# Design review: a nanobody against a Xanthomonadaceae DUF3022 protein

The binder covers a surface of β-strands and adjoining loops on a DUF3022 domain-containing protein from Xanthomonadaceae. Small and hydrophobic side chains line one stretch of this surface, with polar loops and an exposed glutamate nearby. Every structure and binding change described here is a computational prediction, and none has been observed experimentally.

Target sequence: MAQLANIGSAYQEALKALGEQVARAYREECSEFTVAAGLIQGNTLIAITVTFNHTGAECWVPLDLGGQPWTDERRCQIEDDARRILGARLLVEHEVAALVATRMEEVLNGYR

Starting nanobody, a 112-residue VHH: EVQLVESGGGLVQAGGSLRLSCVASGITLSGLRLAWYRQPPGNERDWVATIRESLINYADSVKGRFTVSRDNAKNTLYLQMNSLEPEDTATYYCWDRDNDIWGQGTLVTVSS

A model of the two together, with the target as the first chain:
């Protein structure tokens, strides 16, 4: 239980940090992107990477591999979780931008 | 002096295959963030693929048709291109992202 909670906390922080990088970069890139996870630094770290499909610009975060084996199942789960969080994060960004634009129009029209 | 030299380009019919090589001197390729880019005639460079140790990522336009690999003994990066299309016509470059070194490029022409 404590081990799962610790892994989950660091994992959640990594995905959140990735989401913030991607949301920031997406404003400039405005393109589809690809998520990939893999081992780096002599198989001691996981890199969770987002690459924007046109320019090849990257956002990425490290995650400690820990004592757990690196498997295709673990890779797929990480990639799926990242896609899910990034999708949700970008939807929030778009909704906030749309709401701000609507409020600005309401304010300007109210000055008539 | 650090150099990257691409080779293997040429003229090929649509549906054909080519394998590009990028031979490095002055640096060891293992562990580096390496990429393939391409520049179609009269256009900007487009990202094709990235490799970082075991992490490989492809642009959607080439996924399933192109394969990146690295031979550490020969200090060489490869791009295997299958099912080539006229839209793949470009000068292909390898890039060492960590040191910001580009090769001179190799021209691939795909005829219909």
């Amino acid at each position: 239980m404590a081990q799962l909670a610790n892994i989950g906390s660091a994992y959640q922080e990594a995905l959140k940090a990735l989401g913030e990088q991607v949301a920031r970069a997406y404003r400039e890139e405005c393109s589809e992107f690809t998520v990939a996870a893999g081992l780096i630094q002599g198989n001691t770290l996981i890199a969770i990477t987002v690459t924007f499909n046109h320019t090849g610009a990257e956002c990425w975060v490290p995650l400690d591999l820990g004592g757990q084996p690196w498997t295709d199942e673990r890779r797929c789960q990480i990639e799926d979780d990242a896609r899910r969080i990034l999708g949700a994060r970008l939807l929030v960004e778009h909704e906030v931008a749309a709401l701000v634009a609507t409020r600005m129009e309401e304010v300007l029209n109210g000055y008539r | 002096e650090v150099q990257l030299v691409e080779s293997g380009g040429g003229l090929v019919q649509a549906g054909g295959s080519l394998r590009l090589s990028c031979v490095a001197s002055g640096i060891t390729l293992s562990g580096l963030r390496l990429a393939w880019y391409r520049q179609p005639p009269g256009n900007e460079r487009d990202w094709v693929a990235t490799i970082r140790e075991s992490l490989i990522n492809y642009a959607d336009s080439v996924k399933g048709r192109f394969t990146v690999s690295r031979d550490n003994a020969k200090n060489t990066l490869y791009l295997q291109m299958n099912s080539l299309e006229p839209e793949d016509t470009a000068t292909y470059y390898c890039w060492d992202r960590d040191n910001d070194i580009w090769g001179q490029g190799t021209l691939v022409t795909v005829s219909s």

Numbering is sequential along each chain, with no antibody scheme applied. Mutations are always in the binder, and each candidate is built on and compared with the incumbent, the best design so far.

## 1. R33K

R33K is predicted to be a worse binder, so the starting design stays. In CDR1, R33 forms a salt bridge with target E58. Lysine keeps the charge, yet the model cannot place the candidate reliably, suggesting that a positive charge alone is not enough here.

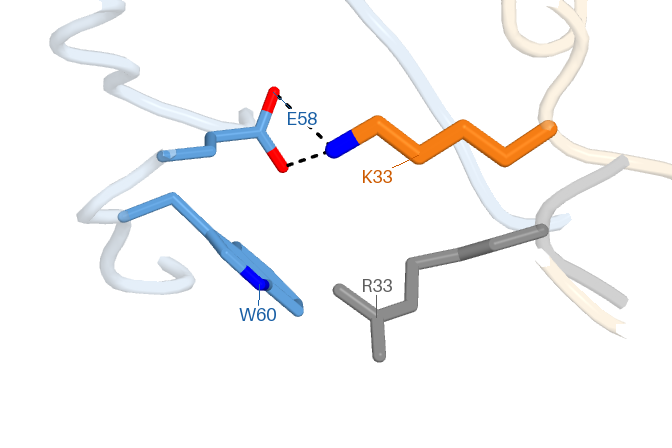
R33K beside target E58 and W60, with the old side chain gray, the new one orange and target residues blue. Dashes in these pictures mark polar contacts in a single prediction; the text follows the consensus of the predictions, so the two can differ.

## 2. R52P

The modelled interface for R52P is far worse than the incumbent's. R52, in CDR2, lies against target I40 and W60. No dependable complex emerges with proline, which removes the long side chain and may also distort the loop.

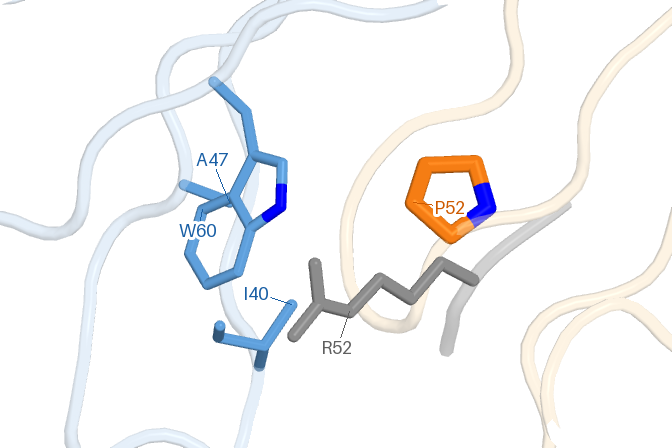
R52P laid onto the incumbent's pose, with target I40, A47 and W60.

## 3. R52K

With R52K, the binder is expected to rank far below the incumbent. Lysine preserves the charge and much of the reach toward target I40 and W60, but its docking is uncertain. Arginine's flat guanidinium group may suit this surface in a way that an amine cannot.

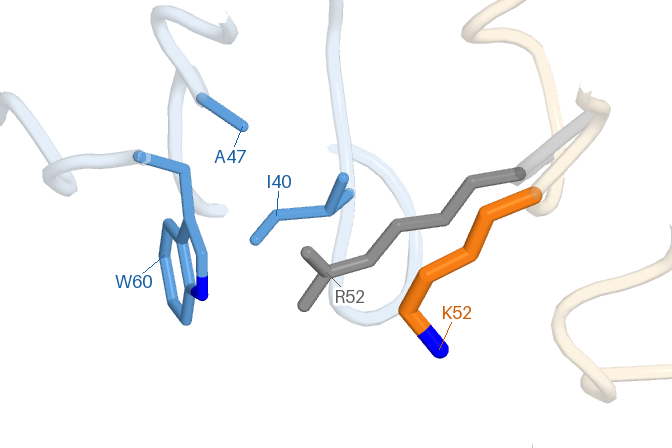
R52K with target I40, A47 and W60.

## 4. A59I

A59I is predicted to be a better binder and becomes the incumbent. At the end of CDR2, alanine only grazes target N53, whereas isoleucine packs against it. Binder D60 also no longer sits close to the like-charged target E32. Fuller packing and less repulsion could both contribute.

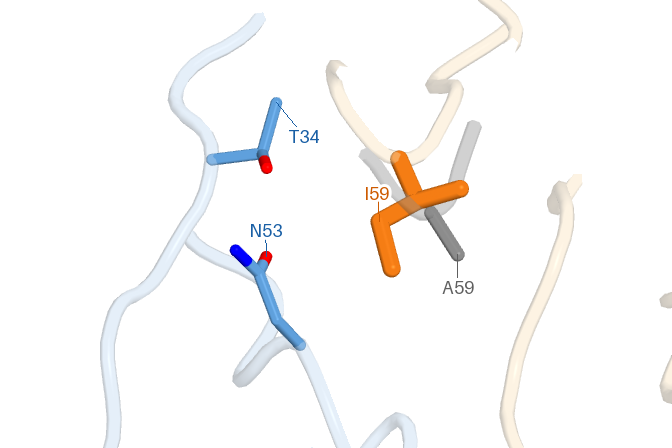
A59I with target T34 and N53.

## 5. L55I

The computed interface for L55I falls far short of the incumbent's. L55 in CDR2 rests on target A37, G38 and A47, and its isomer yields no trustworthy arrangement. Such small residues leave a surface close to the backbone, which may fit leucine better than a side chain branched at the β-carbon.

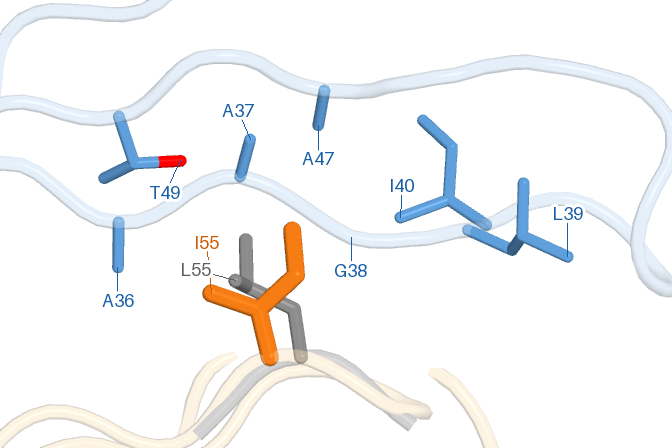
L55I with target A36 through I40, A47 and T49.

## 6. R52L

R52L puts the binder far below the incumbent in the predicted ranking. Leucine retains the packing on target I40 but loses that on W60. A shorter, purely hydrophobic side chain apparently cannot stand in for arginine.

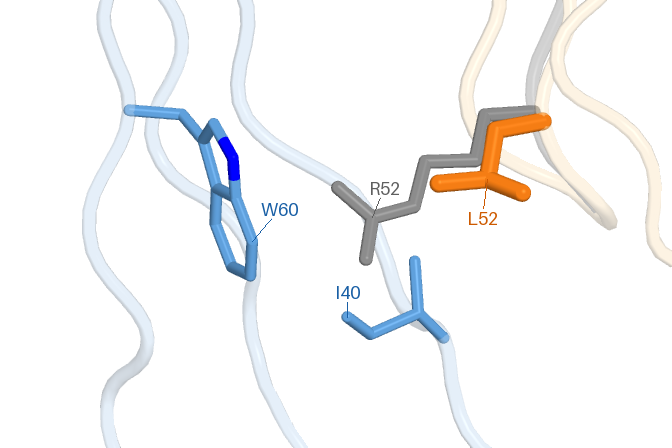
R52L with target I40 and W60.

## 7. R33N+E53D

R33N+E53D is expected to bind better, and both mutations carry forward. In the incumbent, R33 has only marginal contact with target E58, while N33 hydrogen-bonds to it. In CDR2, D53 does what E53 did, packing on target I40 and hydrogen-bonding to the backbone of Q41 and G42.

Nearby, binder S54 trades its hydrogen bond to the backbone of target L39 for one between the two main chains, and R52 loses its packing on target W60. The shorter acid may help seat the loop, but neither mutation can be credited separately.

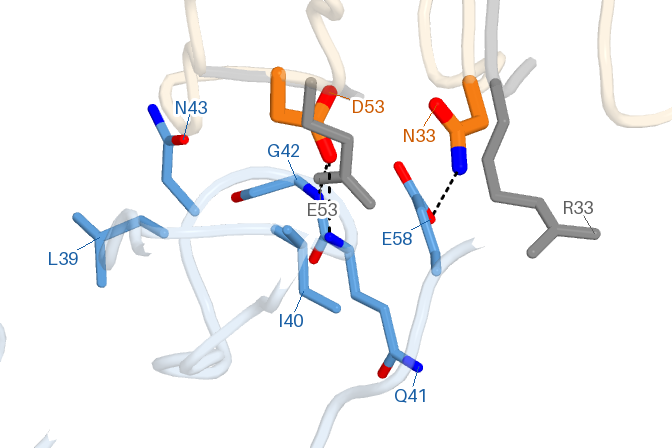
R33N+E53D with target L39 through N43 and E58.

## 8. R52L+D53E

The predicted interface for R52L+D53E is far poorer than the incumbent's. Both positions still pack on target I40, and E53 keeps the bonds to the target's Q41 and G42 backbone. However, binder S54 reverts to its earlier bond with target L39, and L55 leaves target A47.

R52L alone was already very costly, so it is a plausible cause, though the share of D53E is unknown. Because the incumbent's R52 does not pack on target W60, that contact cannot fully explain the preference for arginine.

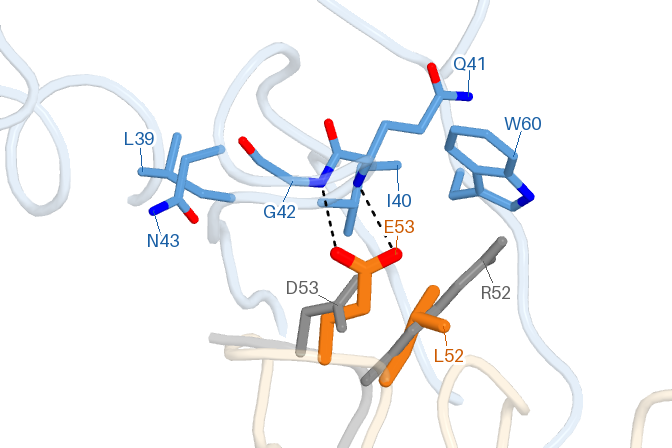
R52L+D53E with target L39 through N43 and W60.

## 9. D53P

With D53P, the binder is modelled to rank far below the incumbent, and no convincing pose is found. Proline removes the carboxylate and the backbone NH where aspartate meets target I40, Q41 and G42. Its ring may also bend CDR2 away from that loop.

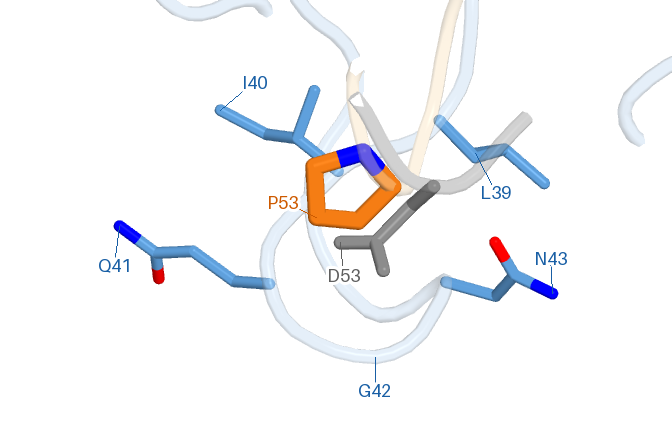
D53P laid onto the incumbent's pose, with target L39 through N43.

## 10. D53N

D53N is predicted to be a far worse binder. Asparagine nearly matches aspartate in shape, yet its position against target Q41 and G42 cannot be established. Since both acids engage this loop, a carboxylate accepting hydrogen bonds from backbone NH groups may be what matters.

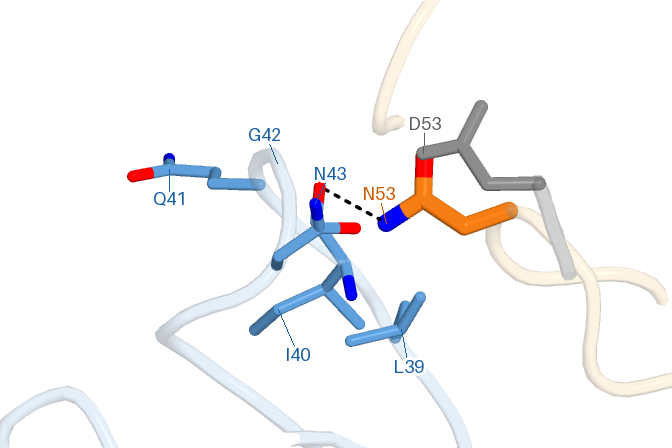
D53N with target L39 through N43.

## 11. T50I+S54G

The modelled interface for T50I+S54G is far worse than the incumbent's. In CDR2, T50 just brushes target E58, while I50 packs on target T51. S54 bonds to target N43 and pairs main chains with L39, but G54 keeps only a faint contact with L39.

The wider interface shifts too. Binder W47 exchanges its main-chain bond with target H54 for bonds to the F52 and N53 backbone, and R52 gains a salt bridge with target E58. Binder N33 loses its bond to E58, and Y37 its packing on target T55. The new contacts apparently do not compensate, and either mutation could be responsible.

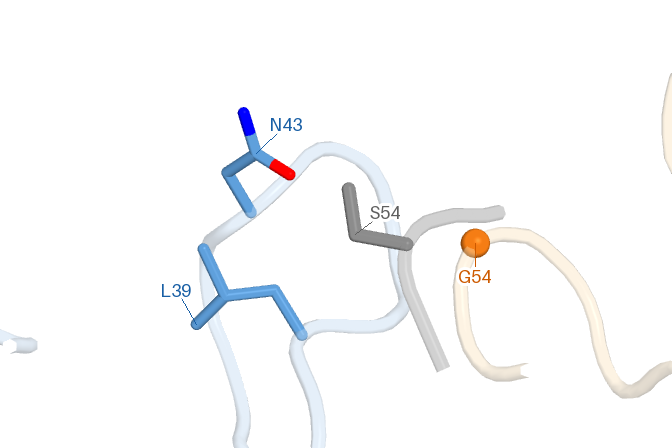
The S54G mutation of this pair, with target L39 and N43.

## 12. S54F

With S54F, the binder is expected to rank far below the incumbent, and the complex is not placed with confidence. Phenylalanine lacks serine's hydroxyl for bonding to target N43, and its ring may crowd the main-chain pairing with target L39. Both substitutions tried here are consistent with a preference for a small polar residue.

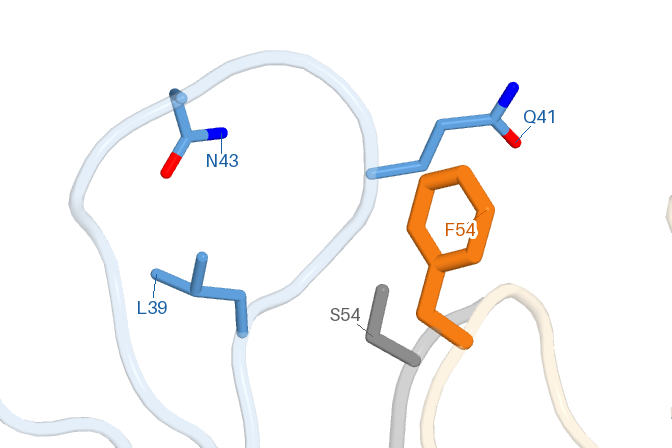
S54F with target L39, Q41 and N43.

## 13. N57S

N57S is predicted to be a better binder and becomes the incumbent. In CDR2, N57 packs on target T34 and A36 and hydrogen-bonds to T51 and the T34 backbone. Serine only skims these residues, so the local contacts do not explain the gain. Elsewhere, binder R52 regains its packing on target W60 and S54 packs on target L39, suggesting that a smaller residue lets the loop settle.

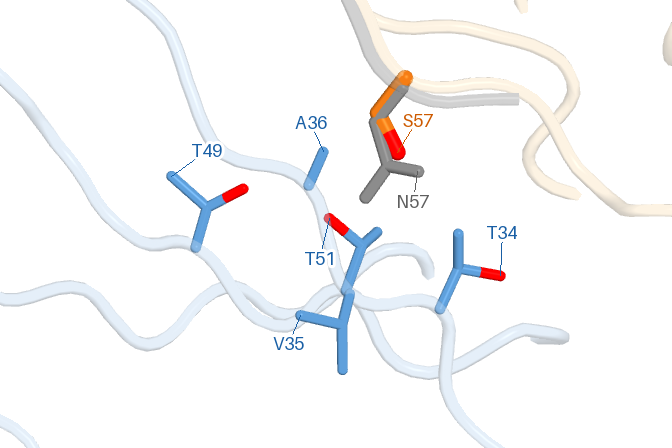
N57S with target T34, V35, A36, T49 and T51.

## 14. L55N

The computed interface for L55N is far weaker than the incumbent's. L55 now packs on target A37, G38, I40, A47 and T49, and pairs main chains with L39. Asparagine gives no reliable pose, plausibly because a polar amide is costly to bury on this largely nonpolar patch.

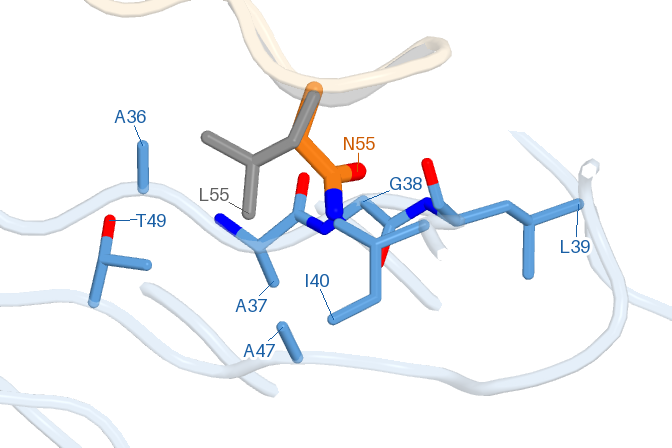
L55N laid onto the incumbent's pose, with target A36 through I40, A47 and T49.

## 15. R52S+R97Q

R52S+R97Q drops the binder far below the incumbent in the predicted ranking, and leaves its docking unresolved. Serine replaces the arginine lying on target I40 and W60. Glutamine replaces R97 in CDR3, which packs on target E58 and hydrogen-bonds to the G56 backbone. Both mutations remove reach and positive charge, and their effects cannot be separated.

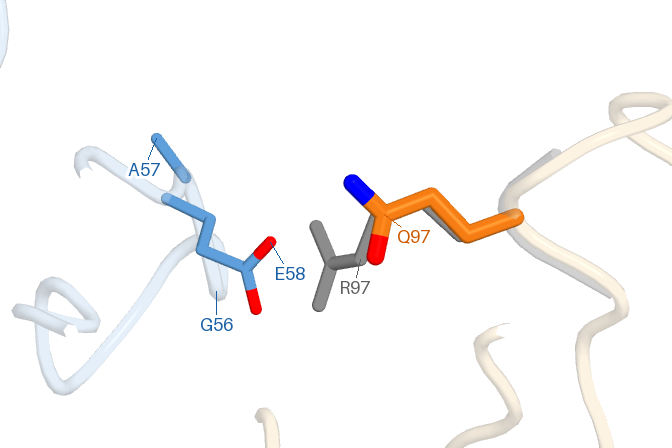
The R97Q mutation of this pair laid onto the incumbent's pose, with target G56, A57 and E58.

## 16. R97Y

R97Y is expected to be a far worse binder, with no credible complex. Tyrosine is large but rigid and neutral. Arginine's flexibility and charge probably suit the target's G56 backbone and acidic E58 better.

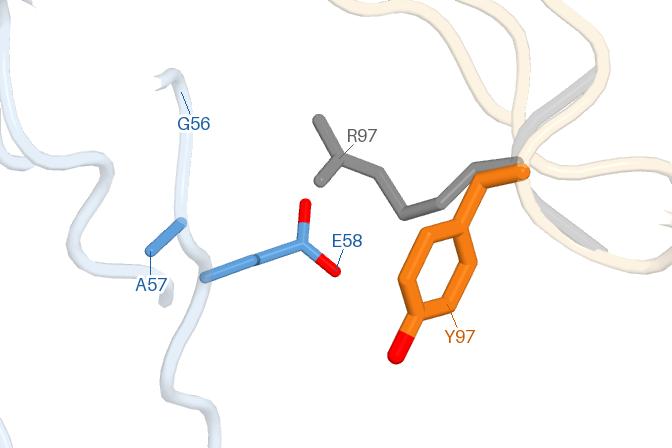
R97Y laid onto the incumbent's pose, with target G56, A57 and E58.

## 17. L55I

On the current incumbent, L55I again gives a far worse predicted interface. Isoleucine keeps packing on target A37, G38, I40 and A47 and adds A36, but loses T49 and the main-chain bond with L39. Binder D53 loses its bond to target G42. S54 gains a bond to the target's L39 backbone while losing its packing there and its bond to N43. The changed branching seems to unsettle the neighbouring loop.

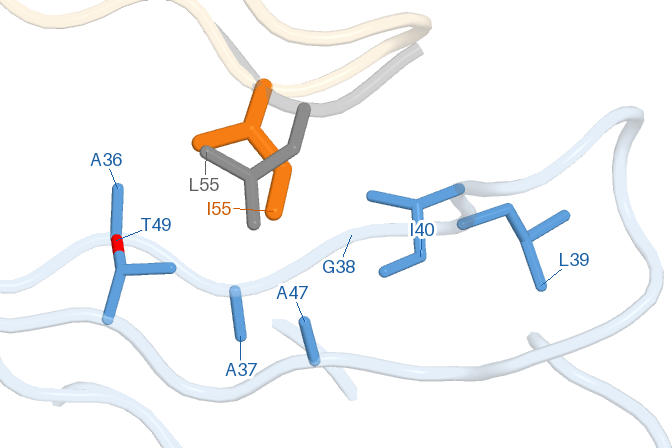
L55I with target A36 through I40, A47 and T49.

## The resulting design

The best design is candidate 13, carrying R33N+E53D+N57S+A59I. It is predicted to bind far better than the starting nanobody, and its interface is modelled with confidence.

Final sequence: EVQLVESGGGLVQAGGSLRLSCVASGITLSGLNLAWYRQPPGNERDWVATIRDSLISYIDSVKGRFTVSRDNAKNTLYLQMNSLEPEDTATYYCWDRDNDIWGQGTLVTVSS

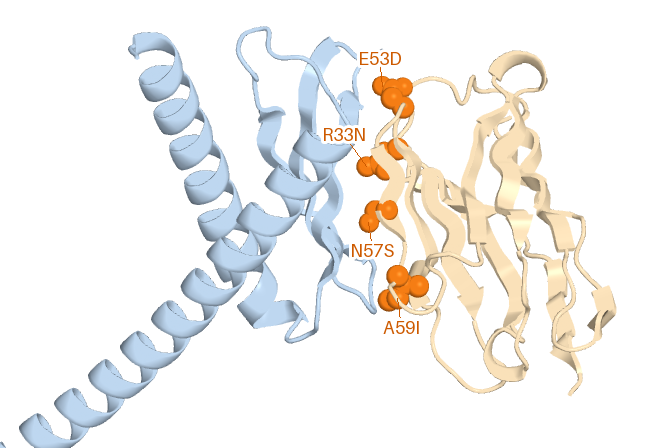
The final complex, with the target pale blue, the binder pale orange and side chains that differ from the start as orange spheres.

## What this target wants from a binder

The predictions favor a closely fitted CDR2: arginine at 52 against target I40 and W60, an acid at 53 facing the Q41 and G42 backbone, serine at 54 beside L39 and N43, and leucine at 55 on the patch around G38. They also favor a small serine at binder position 57 and isoleucine at 59, which packs on target N53.

Around target E58, the preferred design has N33 as a hydrogen-bond partner and R97 reaching the target's G56 backbone. Framework residues Y37, E44, D46 and W47 hold the target's loop around H54 and T55, although no candidate tests them. Binder K63 remains near the like-charged target R83, also untested.

The predictions argue against proline at binder positions 52 and 53, aromatic bulk at 54 or 97, and a polar or β-branched residue at 55. Even conservative mutations deserve caution, since R33K, R52K, D53N and L55I all lower predicted binding.